# Side-chain changes in an antibody Fv against a Nif11 domain-containing protein

Target, a Nif11 domain-containing protein from Desulfobacteraceae (residues unprefixed): MTIQNALSFIRQGQHDNDLRIKLIKAETGDTRQKILDQKDLIFTPEEFEEAYSLSLFKCQHQEDADALMAFRMWWIMLCRSPDADVTSP

Starting Fv (heavy chain H: and light chain L:, each numbered sequentially): VH: QVQLVQSGAEVKKPGSSVKVSCKASGGTLSNYLISWVRQAPGQGLEYLGWIISILDETKYNEKFKGRVTITADKSTSTAYMELSSLRSEDTAVYYCARVRFGAGDEPDAFDYWGQGTMVTVSS VL: DVVMTQSPLSLPVTLGQPASISCRSSQSDLKFLIQFFLYWFQQRPGQSPRRLIYKASNRYSGVPDRFSGSGSGTDFTLKISRVEAEDVGVYYCMQATGGPFTFGQGTKLEIK

Folding the sequences together gives this model.
Amino acid sequence: MTIQNALSFIRQGQHDNDLRIKLIKAETGDTRQKILDQKDLIFTPEEFEEAYSLSLFKCQHQEDADALMAFRMWWIMLCRSPDADVTSP
Amino acid sequence: QVQLVQSGAEVKKPGSSVKVSCKASGGTLSNYLISWVRQAPGQGLEYLGWIISILDETKYNEKFKGRVTITADKSTSTAYMELSSLRSEDTAVYYCARVRFGAGDEPDAFDYWGQGTMVTVSS
Amino acid sequence: DVVMTQSPLSLPVTLGQPASISCRSSQSDLKFLIQFFLYWFQQRPGQSPRRLIYKASNRYSGVPDRFSGSGSGTDFTLKISRVEAEDVGVYYCMQATGGPFTFGQGTKLEIK
């Protein structure tokens, strides 16, 4: 687990549509974690927030900052209830 | 207790170079941005540049572009700032400061400043 | 280049009275982001700078509650509700938006 893995996740997650689709389709938090583990994207929530803050600090353009904020919101919403899967049709 | 300990005062001639060190004692640099700032006698604070050691990335104030080089050694938790082609107006106290952008409501930005290194440039 | 403009540059204040220091950024492209990387520092005579305010309005731990920050966009203010003798020094705003750090010129607070 490292901040560098979290930085790598932020970079890949913004640009790798297949990774995002796999993470969305994961049935549980455990399955989502396995997807990340297979890609060596192992980080803690604290490491993610540090990596996010550092990435935001480096932004040169507002649209890049906006996209990064949206990515963080997406990830937090995806993870906010790791064991609270809602069965729906 | 975390401290940023800088190298000692230096007296330099115009046209020479100076290299100031900044060592983290009781902590690490690996998850931090290290910023370098100077203050000429009776003047305000002036940014020189920063390094993010985990990314090996640097950014410099364009005023100093070509004269400032910032590096870090993760194994010794030490950052370095080298200023070349020294002029008398480079006489200043040089500070390092540790910056971390953390989670939650209270980031650790500028949580520790070095004690300062006086660099005097005189003929 | 981004310029941070402080006003006033010299601020004589009677003990126990309020003080107010203005800081304005020339950066307009990132104006909605500036407040997240807007800092205030205090430098007492002969000392290294000390942090006061982060994210334009939040006090760091250990900073007296007589200090407050406000503002958004490109305009920011540091206020001291009741100036004490220990508040003598130079106050700097600093912007880190876009990566480079930009300090204001400093405001020297003195007791008159």
């Amino acid at each position: 687990m490292t901040i560098q893995n979290a930085l790598s996740f932020i970079r890949q997650g913004q640009h790798d549509n297949d990774l995002r689709i796999k993470l969305i389709k994961a049935e549980t938090g455990d399955t989502r974690q396995k997807i990340l583990d297979q890609k060596d994207l192992i980080f803690t929530p604290e490491e993610f927030e540090e990596a996010y803050s550092l990435s935001l600090f480096k932004c040169q353009h507002q649209e890049d900052a906006d996209a990064l904020m949206a990515f963080r919101m997406w990830w937090i919403m995806l993870c906010r209830s790791p064991d609270a899967d809602v069965t729906s049709p | 207790q975390v401290q940023l300990v800088q190298s000692g005062a230096e007296v330099k001639k115009p046209g020479s170079s100076v290299k100031v060190s900044c060592k983290a004692s009781g902590g690490t640099l690996s998850n931090y941005l290290i910023s370098w700032v100077r203050q000429a006698p009776g003047q305000g604070l002036e940014y020189l540049g920063w390094i993010i050691s985990i990314l090996d990335e640097t950014k410099y104030n364009e005023k100093f572009k070509g004269r400032v080089t910032i590096t870090a050694d993760k194994s010794t938790s030490t950052a370095y700032m080298e200023l070349s082609s020294l002029r008398s107006e480079d006489t200043a106290v040089y500070y390092c400061a540790r910056v971390r952008f953390g989670a939650g409501d209270e980031p650790d930005a500028f949580d520790y400043w070095g004690q300062g290194t006086m660099v005097t440039v005189s003929s | 280049d981004v310029v941070m403009t402080q006003s006033p540059l010299s601020l004589p204040v009677t003990l126990g009275q309020p003080a107010s220091i203005s800081c304005r950024s020339s950066q307009s492209d990132l104006k909605f982001l500036i407040q997240f990387f807007l800092y205030w520092f205090q430098q007492r005579p002969g000392q290294s700078p000390r942090r006061l305010i982060y994210k334009a309005s939040n006090r760091y731990s250990g900073v007296p509650d007589r200090f407050s920050g406000s503002g958004s966009g490109t305009d920011f203010t540091l206020k001291i509700s009741r100036v004490e003798a220990e508040d003598v020094g130079v106050y700097y705003c600093m912007q880190a938006t876009g990566g480079p750090f930009t300090f204001g010129q400093g405001t020297k607070l003195e007791i008159k």

All structures and changes in binding here are computed, not measured.

## Mutant 1

H:Ile52Val + H:Ile54Val + L:Phe37Gly is inferior by the score to the starting design, our first parent. Two CDR-H2 side chains each lose a carbon, and CDR-L1 loses an aromatic ring. Neither Fv is placed reliably on the target, so contacts cannot explain the result.

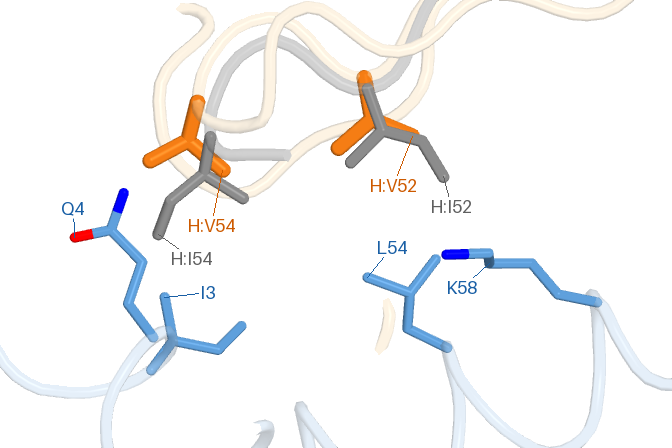
H:Ile52Val and H:Ile54Val, with old side chains gray, new ones orange, and target Ile3, Gln4, Leu54 and Lys58 blue. The close-ups each come from a single predicted structure, whose polar contacts are dashed; the text goes by what most predictions agree on, which may be fewer bonds.

## Mutant 2

With H:Ile54Val + H:Arg100Lys + L:Gly98Lys, the modelled interaction gets weaker. The heavy-chain changes are conservative, whereas CDR-L3 trades a flexible glycine for a long, charged side chain. The docking remains uncertain, and the cause with it.

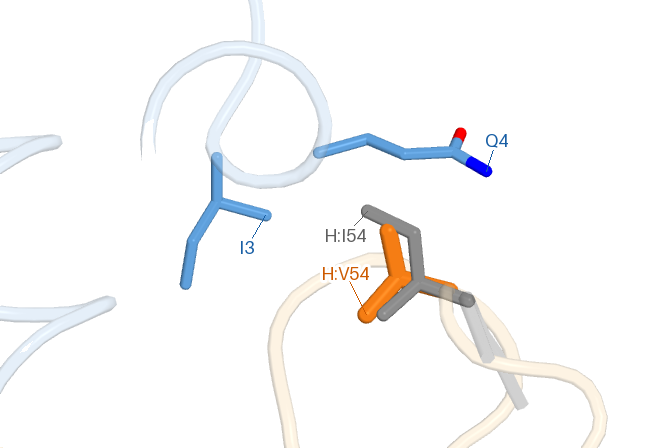
H:Ile54Val with target Ile3 and Gln4.

## Mutant 3

H:Gly102Ala + L:Phe32Asp + L:Leu33Arg is inferior by the score. CDR-H3 gains a methyl group, and two hydrophobic CDR-L1 residues become charged. Charges are costly to bury, but there is no dependable pose to show whether that matters here.

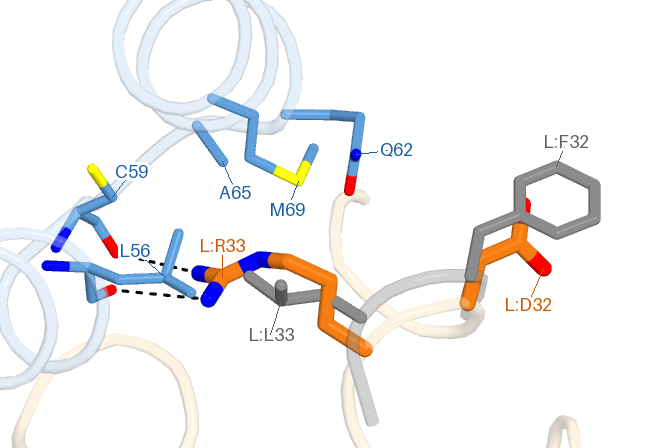
L:Phe32Asp and L:Leu33Arg with target Leu56, Gln62, Ala65 and Met69.

## Mutant 4

L:Gly98Arg + L:Phe101Tyr weakens the modelled interaction. Both changes make CDR-L3 larger and more polar, though the complex is too uncertain to assign partners to either.

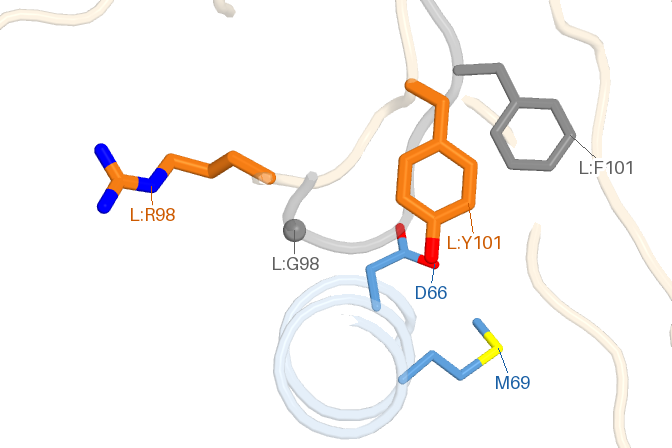
L:Gly98Arg and L:Phe101Tyr with target Asp66 and Met69, the parent overlaid on the new pose.

## Mutant 5

By the score, H:Arg100Lys + H:Phe101Thr + L:Gly98Trp is inferior to the parent. CDR-H3 keeps its charge but loses a ring, while CDR-L3 acquires a bulky indole. Again, no trustworthy interface emerges to interpret.

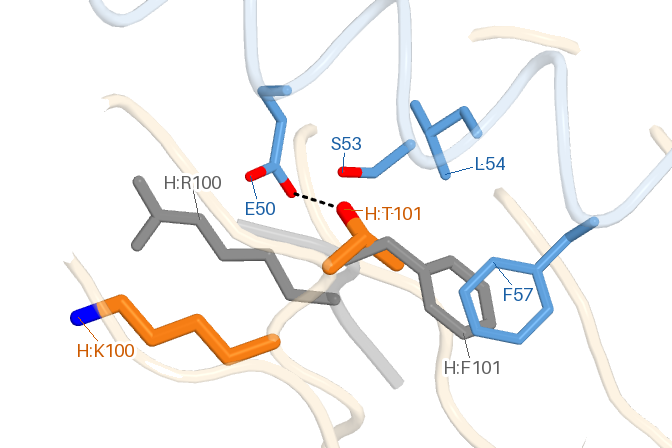
H:Arg100Lys and H:Phe101Thr with target Glu50, Ser53, Leu54 and Phe57.

## Mutant 6

H:Leu33Ile + L:Phe32Tyr + L:Gly98Tyr gives a weaker modelled interaction. It moves a side-chain branch in CDR-H1, adds a hydroxyl in CDR-L1 and puts a ring into CDR-L3. The binding mode is unresolved, and the starting design remains the parent.

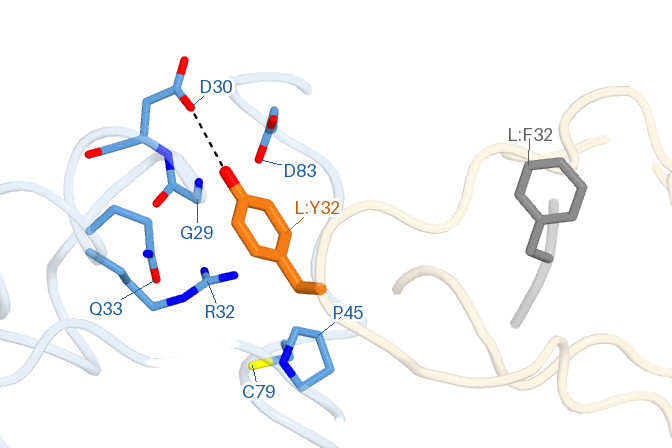
L:Phe32Tyr with target Asp30, Arg32, Gln33 and Pro45, the parent overlaid on the new pose.

## Mutant 7

With H:Asp108Phe + L:Phe36Leu + L:Thr97Ile, the modelled interaction gets much stronger. The Fv now takes up a credible pose, in which H:Phe108 of CDR-H3 lies against Phe57 on a target helix. L:Leu36 in CDR-L1 grazes Leu56, and L:Ile97 in CDR-L3 lightly meets both Leu56 and Phe57.

Replacing a carboxylate and a hydroxyl with hydrocarbon plausibly suits this hydrophobic patch. The new phenylalanine makes the most substantial contact, but the three contributions cannot be separated. All three changes go forward in the new parent.

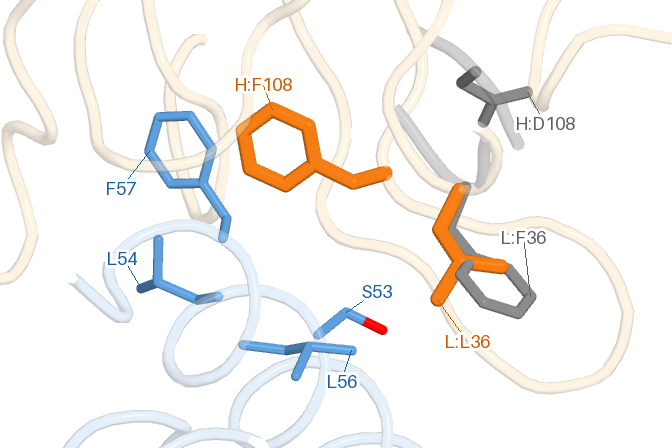
H:Asp108Phe and L:Phe36Leu with target Ser53, Leu54, Leu56 and Phe57, the previous parent overlaid on the new pose.

## Mutant 8

H:Phe101Asn + L:Leu30Ile is far inferior by the score. In the parent, the CDR-H3 ring of H:Phe101 rests against Ile3, Glu50 and Leu54; the smaller, polar asparagine only just reaches the first two. In CDR-L1, L:Leu30 covers the target loop of Cys59, Gln60 and His61, whereas isoleucine gives up Cys59 for Gln62.

The hydrogen bond from the L:Gly98 backbone to Gln60 also disappears. Lost hydrophobic contact and an altered fit against the loop may both contribute.

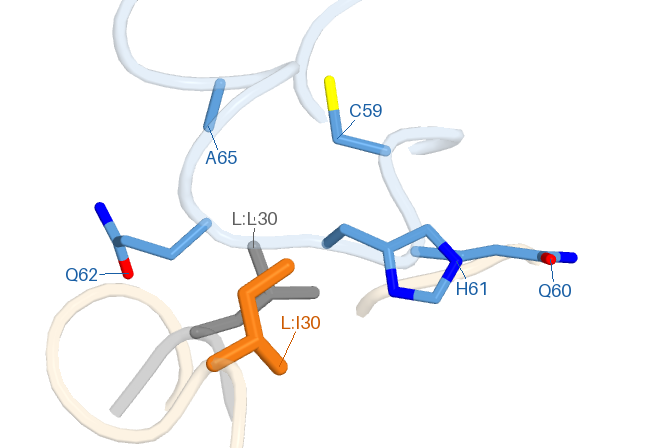
L:Leu30Ile with target Cys59, Gln60, His61 and Gln62.

## Mutant 9

H:Phe108Trp + L:Asp29Tyr + L:Phe37Ile makes the modelled interaction much weaker. The tryptophan actually gains contacts, keeping Phe57, reaching Ser53 and Leu54, and hydrogen bonding to Ser53.

The losses are in CDR-L1. L:Asp29 sits against His61 and Gln62 and hydrogen bonds to the Gln62 backbone, while tyrosine merely brushes Gln60 and Gln62. Isoleucine at L:37 loses the ring's hold on Leu56 and Phe57. These losses seem to outweigh the gains, which include L:Leu30 reaching Gln62, though the tryptophan's own effect is unknown.

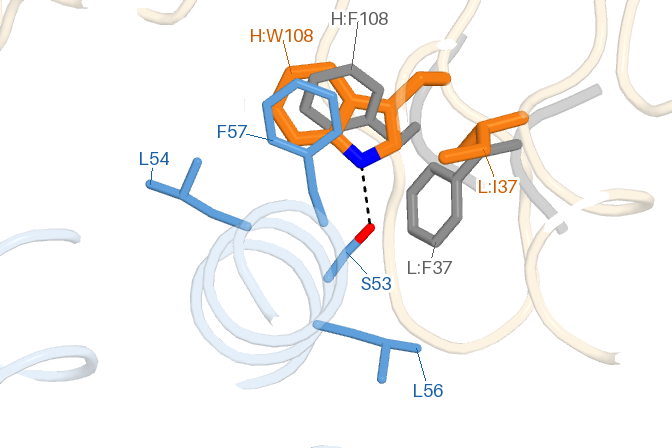
H:Phe108Trp and L:Phe37Ile with target Ser53, Leu54, Leu56 and Phe57.

## Mutant 10

By the score, H:Phe108Gly + L:Asp29Glu + L:Ile97Leu is far inferior. Glycine removes the ring that met Phe57. Glutamate at L:29 keeps the unfavorable proximity to Glu63 but loses aspartate's packing and hydrogen bond, suggesting that side-chain length matters here. Leucine at L:97 makes the same glancing contacts as isoleucine.

Elsewhere, H:Leu55 leaves Gln4. A new salt bridge from H:Arg100 to Glu50 and extra packing by H:Phe101 and L:Leu30 do not compensate.

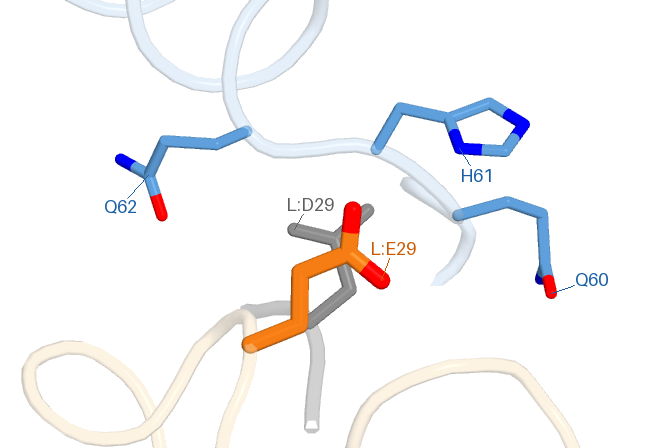
L:Asp29Glu with target Gln60, His61 and Gln62.

## Mutant 11

With H:Ala103Lys + L:Gly98Glu, the modelled interaction gets weaker. The CDR-H3 alanine sits against Glu49; lysine lies against Glu46 instead, without forming a salt bridge. Glutamate at L:98 preserves the main-chain hydrogen bond with Phe57 but loses the one to Gln60.

H:Phe101 also loses Leu54, although CDR-L1 gains contacts with Gln62, Ala65 and Met69. Glycine may let CDR-L3 adopt a backbone shape that serves both hydrogen bonds.

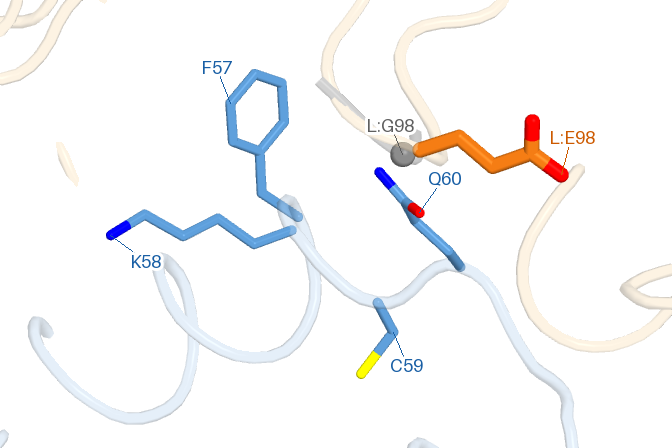
L:Gly98Glu with target Phe57, Lys58, Cys59 and Gln60.

## Mutant 12

H:Glu57Asp + L:Asp29Phe + L:Phe37Leu is far inferior to the parent by the score. The shorter CDR-H2 acid retains the salt bridge to Lys58, and H:Gly104 gains backbone hydrogen bonds to Glu49.

CDR-L1 is therefore the likelier source of the drop. Phenylalanine at L:29 only skims Gln60 and Gln62, and its ring cannot replace aspartate's hydrogen bond. Leucine at L:37, like isoleucine earlier, finds no lasting contact, so hydrophobicity alone appears insufficient there.

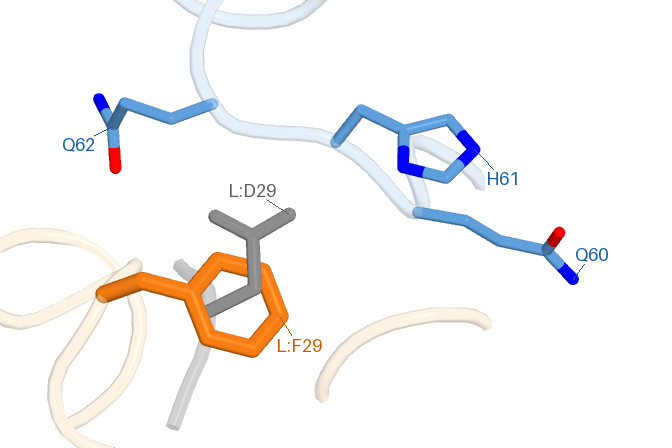
L:Asp29Phe with target Gln60, His61 and Gln62.

## Mutant 13

H:Phe101Met + L:Lys31Met + L:Gly98Glu greatly weakens the modelled interaction. It replaces the ring spanning Ile3, Glu50 and Leu54, a CDR-L1 lysine that hardly reaches Gln62, and the glycine bonded to Phe57 and Gln60. The Fv can no longer be placed reliably, so its new contacts are unknown. Disturbing both CDR3 loops at once may be responsible.

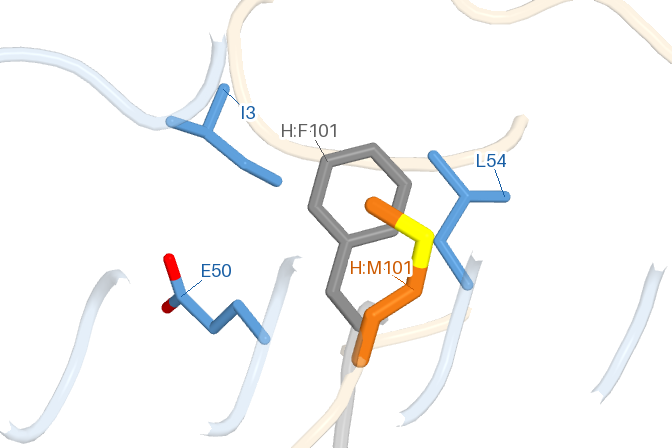
H:Phe101Met with target Ile3, Glu50 and Leu54.

## Mutant 14

H:Leu55Gly + L:Phe32Leu is inferior by the score. H:Leu55 in CDR-H2 leans on Gln4 and Leu7 of the target's N-terminal helix. Glycine retains only a faint contact with Gln4, and neighboring H:Ile54 loses its backbone hydrogen bond to that residue.

At L:32, phenylalanine has no steady partner and leucine just grazes Gln62, so the loosened CDR-H2 is the more plausible cause.

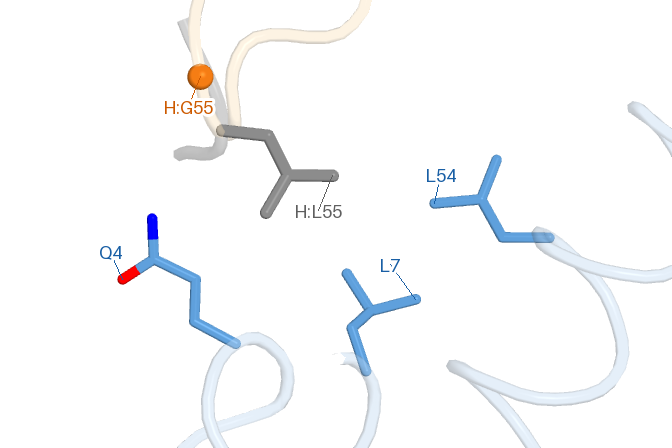
H:Leu55Gly with target Gln4, Leu7 and Leu54.

## Mutant 15

L:Phe37Tyr + L:Pro100Thr is superior by the score, and both changes are kept. Tyrosine stays against Leu56 and, while no longer packed against Phe57, adds a hydrogen bond to the Ser53 backbone. The CDR-L3 threonine brushes Phe57, where proline had no stable contact.

The heavy-chain contacts shift too. H:Gly104 forms backbone hydrogen bonds with Glu49 and H:Asp105 pairs with Arg72, while H:Leu33 loses Phe57 and H:Phe101 loses Leu54. Keeping a ring while adding a hydrogen bond is an attractive explanation, but neither change is tested alone.

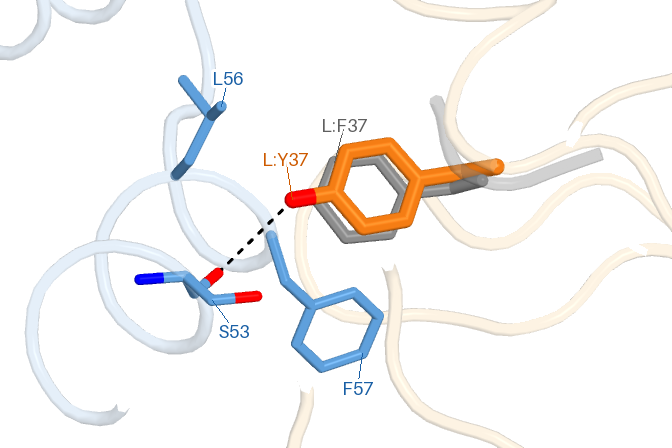
L:Phe37Tyr with target Ser53, Leu56 and Phe57.

## The final design and what the target wants

Mutant 15 is the best of the series, far superior to the start by the score, with a moderately confident predicted interface. It carries H:Asp108Phe + L:Phe36Leu + L:Phe37Tyr + L:Thr97Ile + L:Pro100Thr.

Final Fv: VH: QVQLVQSGAEVKKPGSSVKVSCKASGGTLSNYLISWVRQAPGQGLEYLGWIISILDETKYNEKFKGRVTITADKSTSTAYMELSSLRSEDTAVYYCARVRFGAGDEPFAFDYWGQGTMVTVSS VL: DVVMTQSPLSLPVTLGQPASISCRSSQSDLKFLIQLYLYWFQQRPGQSPRRLIYKASNRYSGVPDRFSGSGSGTDFTLKISRVEAEDVGVYYCMQAIGGTFTFGQGTKLEIK

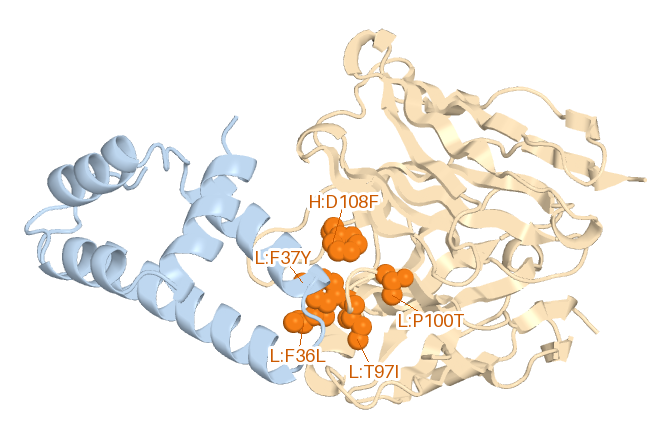
The final complex, with the target pale blue, the binder pale orange and side chains that differ from the start as orange spheres.

The predictions favor a largely aromatic enclosure for target Phe57, built from H:Trp50, H:Phe108, L:Ala96 and L:Phe101. Beside it, Leu56 takes L:Leu33 and a ring at L:37, where tyrosine also bonds to the helix backbone. Hydrophobic side chains extend the interface: H:Ile52 on Leu54, H:Phe101 on Ile3, and H:Leu55 on Gln4 and Leu7.

Along Cys59 to Gln62, the models prefer leucine at L:30 and a short hydrogen-bonding aspartate at L:29, despite nearby Glu63. Glycines at L:98, L:99 and H:104 supply backbone hydrogen bonds, and the acids H:Glu57 and H:Asp105 pair with Lys58 and Arg72.

Because every mutant combines changes, preferences at single positions remain inferences. With that caution, the predictions argue against removing the rings at H:101, H:108 or L:37, enlarging L:Asp29, cutting back H:Leu55, or putting a large side chain on L:Gly98.